Student: The target is a carboxypeptidase-like regulatory domain-containing protein from Bacteroidota.

Target sequence: MKNCLFLLIFSLINGVSFNSFSQNNFLQFTGKITEGIKGIAGVQIIVKGEKMKRPKKVFSFGDGTFNLQLQLNDDYLISYVKKKYHKKMVEISTKVEGKLQDEDFEPYKFNIALVKISDTLNYNPEKPVAKIRYCTKEEMFDYDKEYKNIIN

Starting nanobody, numbered sequentially: QVQLQESGGGVVGPGGSLRLACAFSGRTSSIIDMAWFRQTPGEERDFVAAIRWSSGTTSYGDFVEGRFTITRDNAKNTVNLQMNFLKPEDTADYYCAAQVFVRGDMMYAYWGQGTQVTVSS

Backbone model:
């Protein structure tokens, strides 16, 4: 991506409404949903954010890929649901401080494997399998390495 | 705005075939993929097939097992679903859908009204 000033000028010349002041405020959340190495098409992805008025529902593409834009400064619970598979959930906080609120973050790639209902489950499906947040030490979004979801 | 209109539903016996069509119009340059979903009463929509508009890459739900084929007709702005070897469990309302960006998300934002497929002896 070119620097902000150059892109701003091009956008104005083309008559495009330019929102550089307020609306680069998202994290692109992407990945692939699999069983083993095979992508799973048509997985329903339910996105609940604390600031959202209603949940958003989308579906994975045929190769199992998905692509979501999450607004910054919110807490999300993302559920992956498909018939004959156990549910999985992921918690994502997009809360960041100060000048990071204007940052163009690299897309966060998160691959997730689903488990068929015929197989033994090794996690609690009513809790997230991962919690993702901005890690100030690593200067990036990352999963919480201390969080575990293991059935005893 | 994208408008979708399905056709081709009907009643057939087990082992029969139907060809569904979805004509789309309006501001179609934003379409990322076209898909078919199906729904039986009391159940959630189930993915049937999709075709990526730019590449023509196709994908299918597991239950399809090679029986259905999604194709596109660029000249007519249509997407077709050839359904072969139909089973009673294929009985459902079939919906055409278009995936686009809505406020930065890729989502199936446009849906047709549906066309009924009934497989019975």
């Amino acid at each position: 991506m070119k620097n902000c000033l150059f892109l701003l000028i091009f956008s104005l010349i083309n008559g495009v409404s330019f929102n550089s002041f307020s609306q680069n405020n998202f994290l692109q959340f992407t990945g692939k949903i699999t069983e083993g190495i095979k992508g799973i098409a048509g997985v329903q992805i339910i996105v609940k954010g604390e600031k959202m008025k209603r949940p958003k529902k989308v579906f994975s593409f045929g190769d199992g890929t998905f692509n979501l834009q999450l607004q910054l400064n919110d807490d999300y619970l993302i559920s992956y649901v498909k018939k004959k598979y156990h549910k999985k959930m992921v918690e994502i906080s997009t809360k960041v401080e100060g000048k990071l609120q204007d940052e163009d973050f690299e897309p966060y790639k998160f691959n997730i494997a689903l488990v068929k209902i015929s197989d033994t489950l090794n996690y609690n499906p009513e809790k997230p399998v991962a919690k993702i947040r901005y890690c100030t030490k690593e200067e990036m979004f990352d999963y919480d390495k201390e969080y575990k979801n293991i059935i005893n | 705005q994208v408008q979708l209109q399905e056709s081709g539903g009907g009643v057939v016996g087990p082992g029969g075939s139907l060809r569904l069509a979805c004509a789309f119009s309006g501001r179609t340059s934003s379409i990322i993929d076209m898909a078919w979903f199906r729904q039986t009463p009391g159940e959630e929509r189930d993915f049937v097939a999709a075709i990526r508009w730019s590449s023509g890459t196709t994908s299918y739900g597991d239950f399809v097992e090679g029986r259905f084929t999604i194709t596109r007709d660029n000249a007519k702005n249509t997407v077709n679903l050839q359904m072969n070897f139909l089973k009673p469990e294929d009985t459902a309302d079939y919906y055409c859908a278009a995936q686009v960006f809505v406020r930065g998300d890729m989502m199936y934002a446009y849906w047709g009204q549906g066309t009924q497929v009934t497989v019975s002896s």

Tutor: All structures and binding outcomes here are computed predictions, not measurements.

Student: The first trial is F101W+M106L, in the binder's CDR3. F101 has no steady contact, and M106 grazes target V58 and N67. Beneficial, detrimental or neutral?

Tutor: Predicted beneficial, so this becomes the working design. W101 packs against target N67, while L106 meets F61 and forms a backbone-to-backbone hydrogen bond with N67. The larger ring and branched leucine may fit these strands better, though neither edit is isolated.

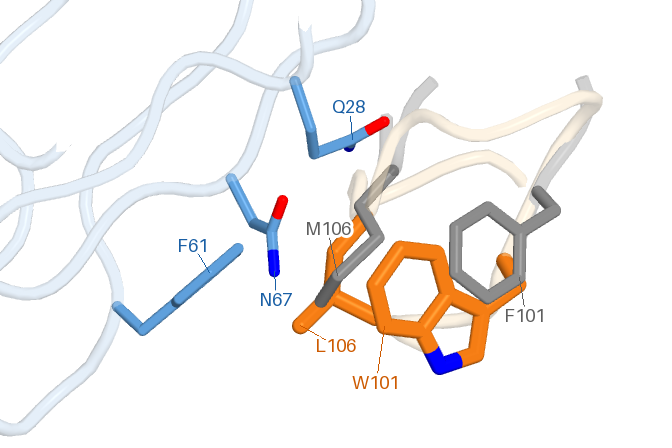
F101W+M106L near target Q28, F61 and N67, with old side chains gray, new ones orange and target residues blue. Dashes in these pictures mark polar contacts in a single prediction; the text counts only contacts that most of the models share.

Student: Next is D33M+D105M. D33, in CDR1, brushes target F61 and G62. D105, in CDR3, rests against K56 and L68, salt-bridges K56 and hydrogen-bonds to Q69's backbone. Which way does affinity move?

Tutor: Sharply downward, by prediction, with no reliable placement on the target. Methionine cannot form D105's salt bridge, a plausible cause.

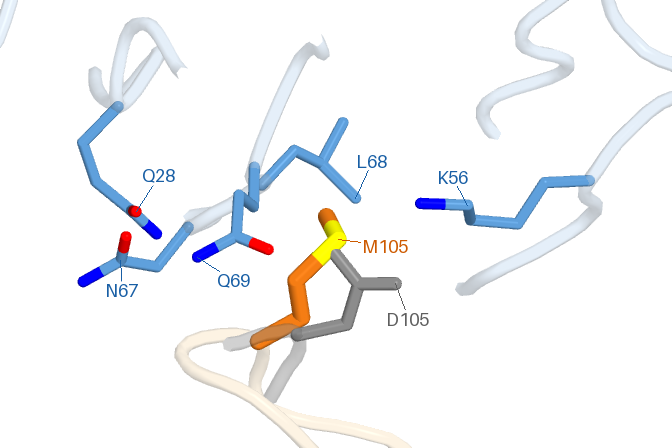
D105M overlaid on the earlier pose, with target Q28, K56, N67, L68 and Q69.

Student: R52, in CDR2, lightly touches target F61, as R103, in CDR3, does Q69. Does R52N+R103Y gain affinity?

Tutor: No, predicted affinity falls steeply, and the binding mode is uncertain. Such faint contacts don't explain the loss.

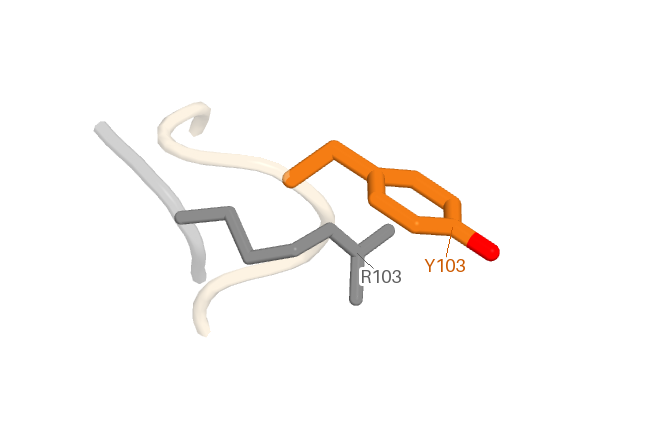
R103Y, with no target residue close enough to draw.

Student: How would you label W101P+L106M? W101 lies against target N67, and L106 contacts F61 and N67's backbone.

Tutor: Strongly detrimental in the model, with no dependable pose. The starting design accommodated M106, so I suspect proline, which removes the aromatic ring and constrains the loop.

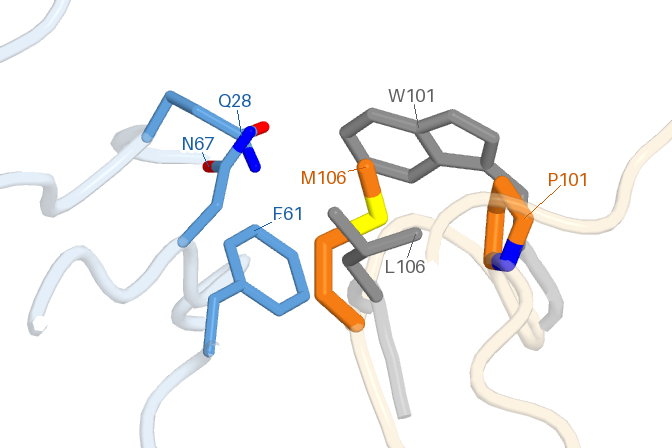
W101P+L106M with target Q28, F61 and N67.

Student: R52K+R103P changes the arginines skimming target F61 and Q69. Up or down?

Tutor: Likely far down, with no convincing complex. Lysine preserves the charge at 52, so either charge alone is insufficient or proline distorts CDR3.

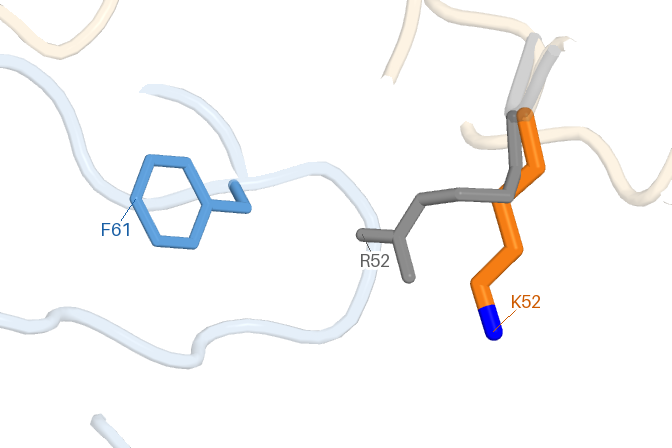
R52K overlaid on the earlier pose, beside target F61.

Student: Is R52G+R103I, at those same lightly touching positions, a gain?

Tutor: No, a large loss is predicted, again without a settled pose. R52 may matter more than its contacts suggest, but R103 has changed alongside it each time.

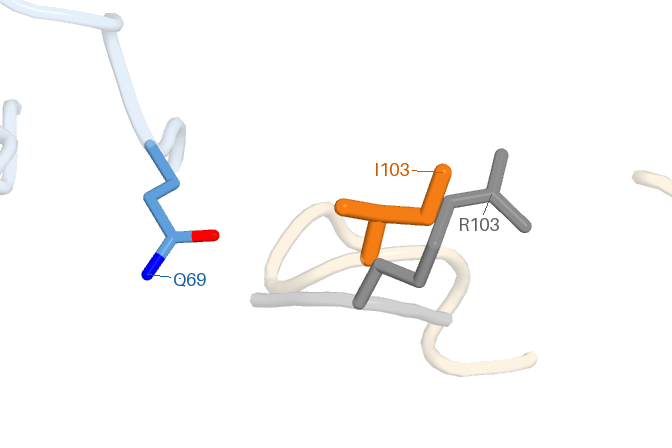
R103I beside target Q69.

Student: Binder S59, in CDR2, sits against target G62 and hydrogen-bonds to its backbone, while R103 grazes Q69. Which label fits S59G+R103A?

Tutor: Heavily detrimental, as computed, and the binder has no clear placement. Glycine lacks serine's hydroxyl and may also loosen the local backbone.

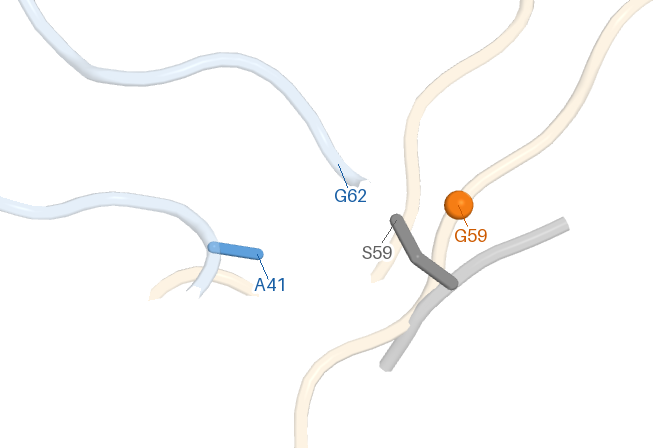
S59G with target A41 and G62.

Student: Where does S59L+W101T send affinity? It replaces the serine bonded to target G62 and the tryptophan against N67.

Tutor: Steeply downward, the model suggests, with no trustworthy pose. Leucine cannot supply the hydroxyl's hydrogen bond, and threonine offers less surface than tryptophan. Either could be responsible.

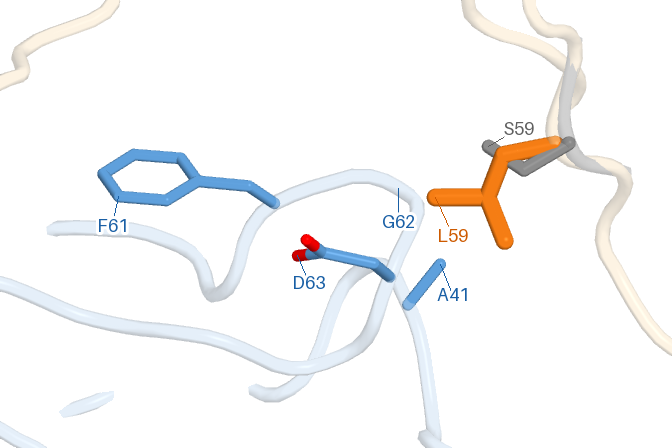
S59L overlaid on the earlier pose, with target A41, F61, G62 and D63.

Student: Does S59A+R103G improve affinity? Again, S59 bonds to target G62 and R103 brushes Q69.

Tutor: No, predicted affinity declines. A59 still rests on G62 but loses the hydrogen bond, and G103 makes no lasting contact. The missing bond seems the likelier cost.

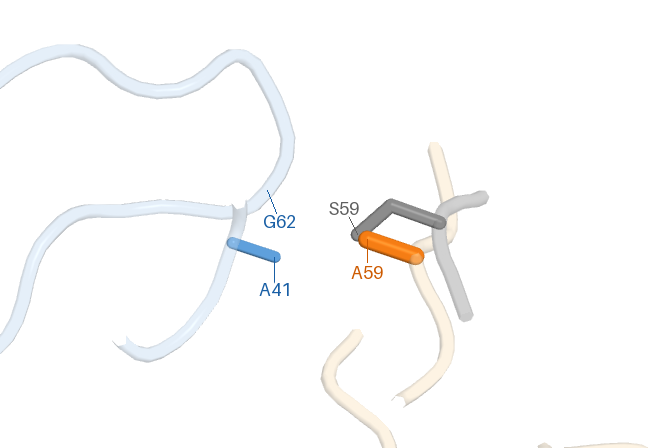
S59A with target A41 and G62.

Student: T28, in the binder's CDR1, has no steady contact, and W101 packs against target N67. Your label for T28I+W101P?

Tutor: Predicted severely detrimental, with no credible arrangement. Both variants carrying P101 behave this way, which casts further suspicion on proline there.

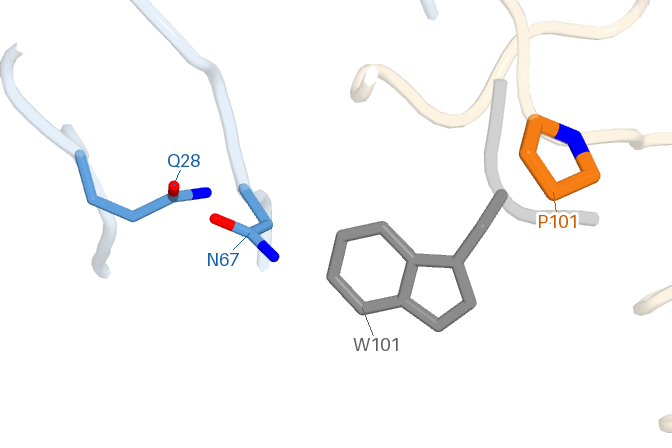
W101P with target Q28 and N67.

Student: S59A+Y108R changes the serine bonded to target G62 and a CDR3 tyrosine lying against target F59. Which direction?

Tutor: Downward, by prediction, and the binder shifts. A59 only grazes target A41 and G62, and R108 skims V58. Binder D33 and A35 reach target F59, but Q99 leaves F61 and W101 leaves N67. Losing both the hydrogen bond and the aromatic packing may unseat it.

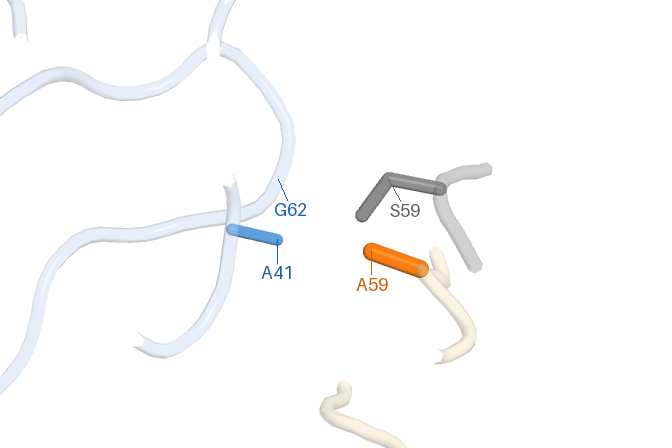
S59A beside target A41 and G62.

Student: Is D33A+D105Y a gain? D33 brushes target F61 and G62, while D105 engages K56, L68 and Q69.

Tutor: No, computed affinity drops greatly, and placement is unresolved. Tyrosine brings bulk without negative charge, which probably suits target K56 poorly.

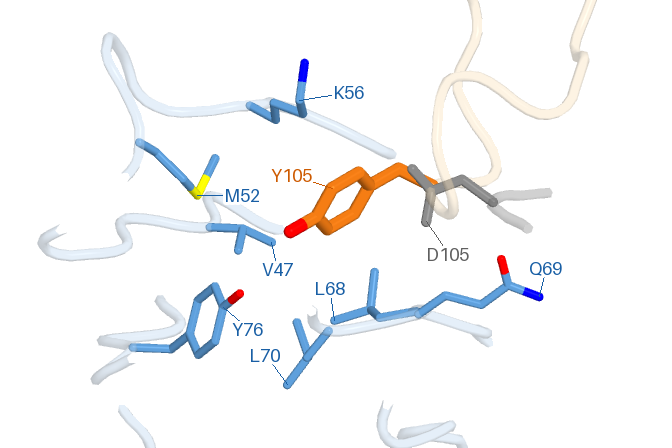
D105Y among target V47, M52, K56, L68, Q69, L70 and Y76.

Student: How about D33E+M107L? D33 just reaches target F61 and G62, and M107, in CDR3, packs against V58.

Tutor: Predicted strongly beneficial, making this the working design. E33 hydrogen-bonds to target G62's backbone, and L107 keeps the V58 contact. Binder F47 also gains G62, and Y108 gains F61. Glutamate's extra carbon plausibly supplies the needed reach, though leucine may contribute too.

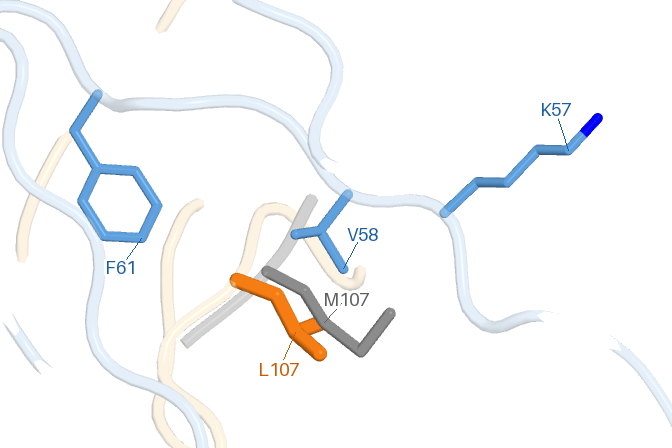
M107L with target K57, V58 and F61.

Student: In CDR3, Q99 rests on target F61, and Y108 on F59 and F61. Which way does Q99N+Y108N move affinity?

Tutor: Likely downward, with a shifted pose. N99 packs on target F59 and bonds to its backbone, while N108 meets K56 and bonds to K57's backbone. However, binder S59 loses its bond to G62, and D46 its salt bridge with K82. The new polar contacts apparently cannot compensate for these and the lost ring.

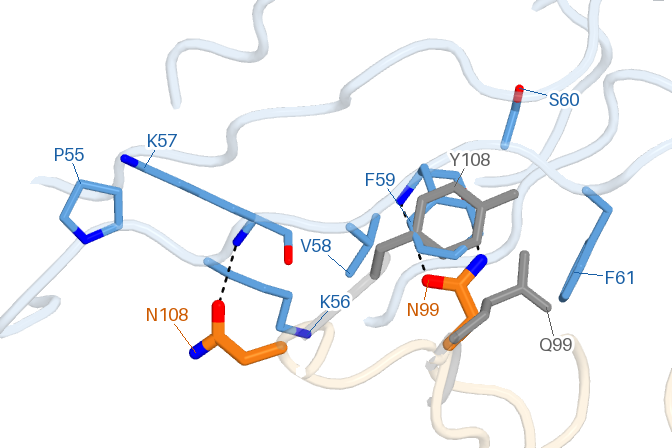
Q99N+Y108N with the old binder overlaid on the new pose, showing target P55 through F61.

Student: Does Q99L+R103G gain affinity? Q99 lies against target F61, and R103 grazes Q69.

Tutor: Yes, predicted affinity improves, and both edits join the working design. L99 packs on F61, while G103 has no steady contact. Leucine probably suits that ring better than a polar amide. G103 also appeared with S59A in a poorer design, so its own effect is unclear.

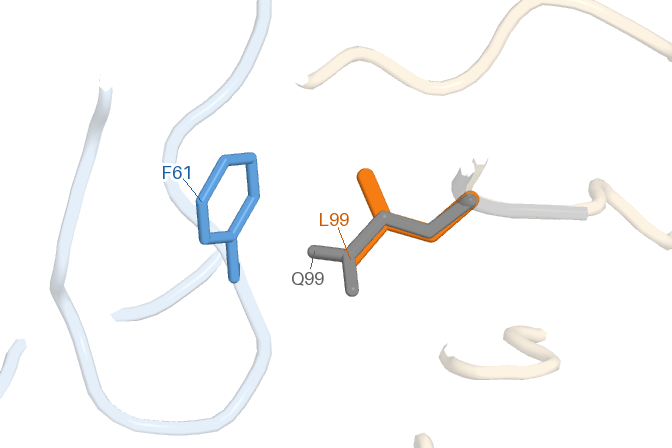
Q99L beside target F61.

Student: Which label for E33F+D105H? E33 bonds to target G62's backbone, and D105 engages K56, L68 and Q69.

Tutor: Markedly detrimental in the prediction, with no reliable pose. Removing both carboxylates likely costs the G62 bond and the K56 salt bridge. Every D105 edit comes with one at 33, so their effects cannot be separated.

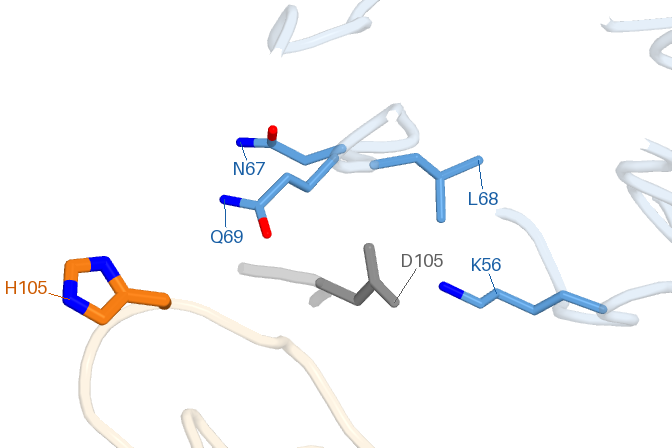
D105H overlaid on the earlier pose, with target K56, N67, L68 and Q69.

Student: Which design is best overall?

Tutor: The one carrying D33E+Q99L+F101W+R103G+M106L+M107L. It is predicted to bind far better than the start, with a confidently modelled interface.

Final sequence: QVQLQESGGGVVGPGGSLRLACAFSGRTSSIIEMAWFRQTPGEERDFVAAIRWSSGTTSYGDFVEGRFTITRDNAKNTVNLQMNFLKPEDTADYYCAALVWVGGDLLYAYWGQGTQVTVSS

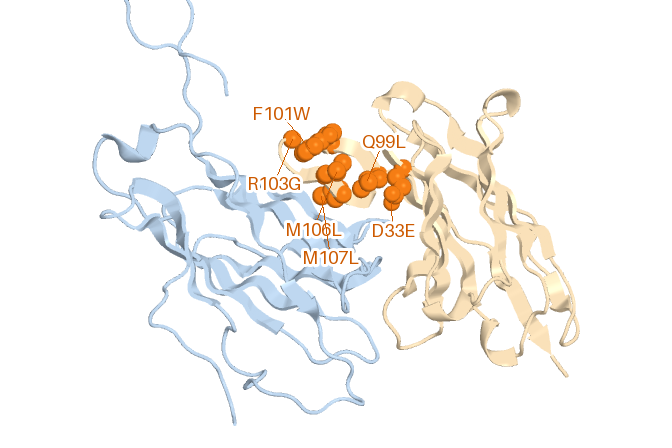
The final complex, with the target pale blue, the binder pale orange and side chains differing from the start as orange spheres.

Student: What does this target want from a binder?

Tutor: The predictions favor hydrophobic cover over its strands. Binder L99, L106 and Y108 cover target F61, while Y108 and framework F37 and W111 cover F59. L107 meets V58, W101 meets N67, and F47 lies against A41, G42 and G62.

They also favor well-placed polar partners. Binder E33 and S59 hydrogen-bond to target G62's backbone, and L106's backbone pairs with N67. Acidic D105, E43, D46 and D62 meet target K56, K83, K82 and K38 respectively, and in the final model binder R52 salt-bridges D63.

They disfavor proline at binder position 101, losing the hydroxyl at 59 or the ring at 108, removing the acids at 33 and 105 together, and replacing R52. All of this rests on paired edits, so each position's role remains an inference.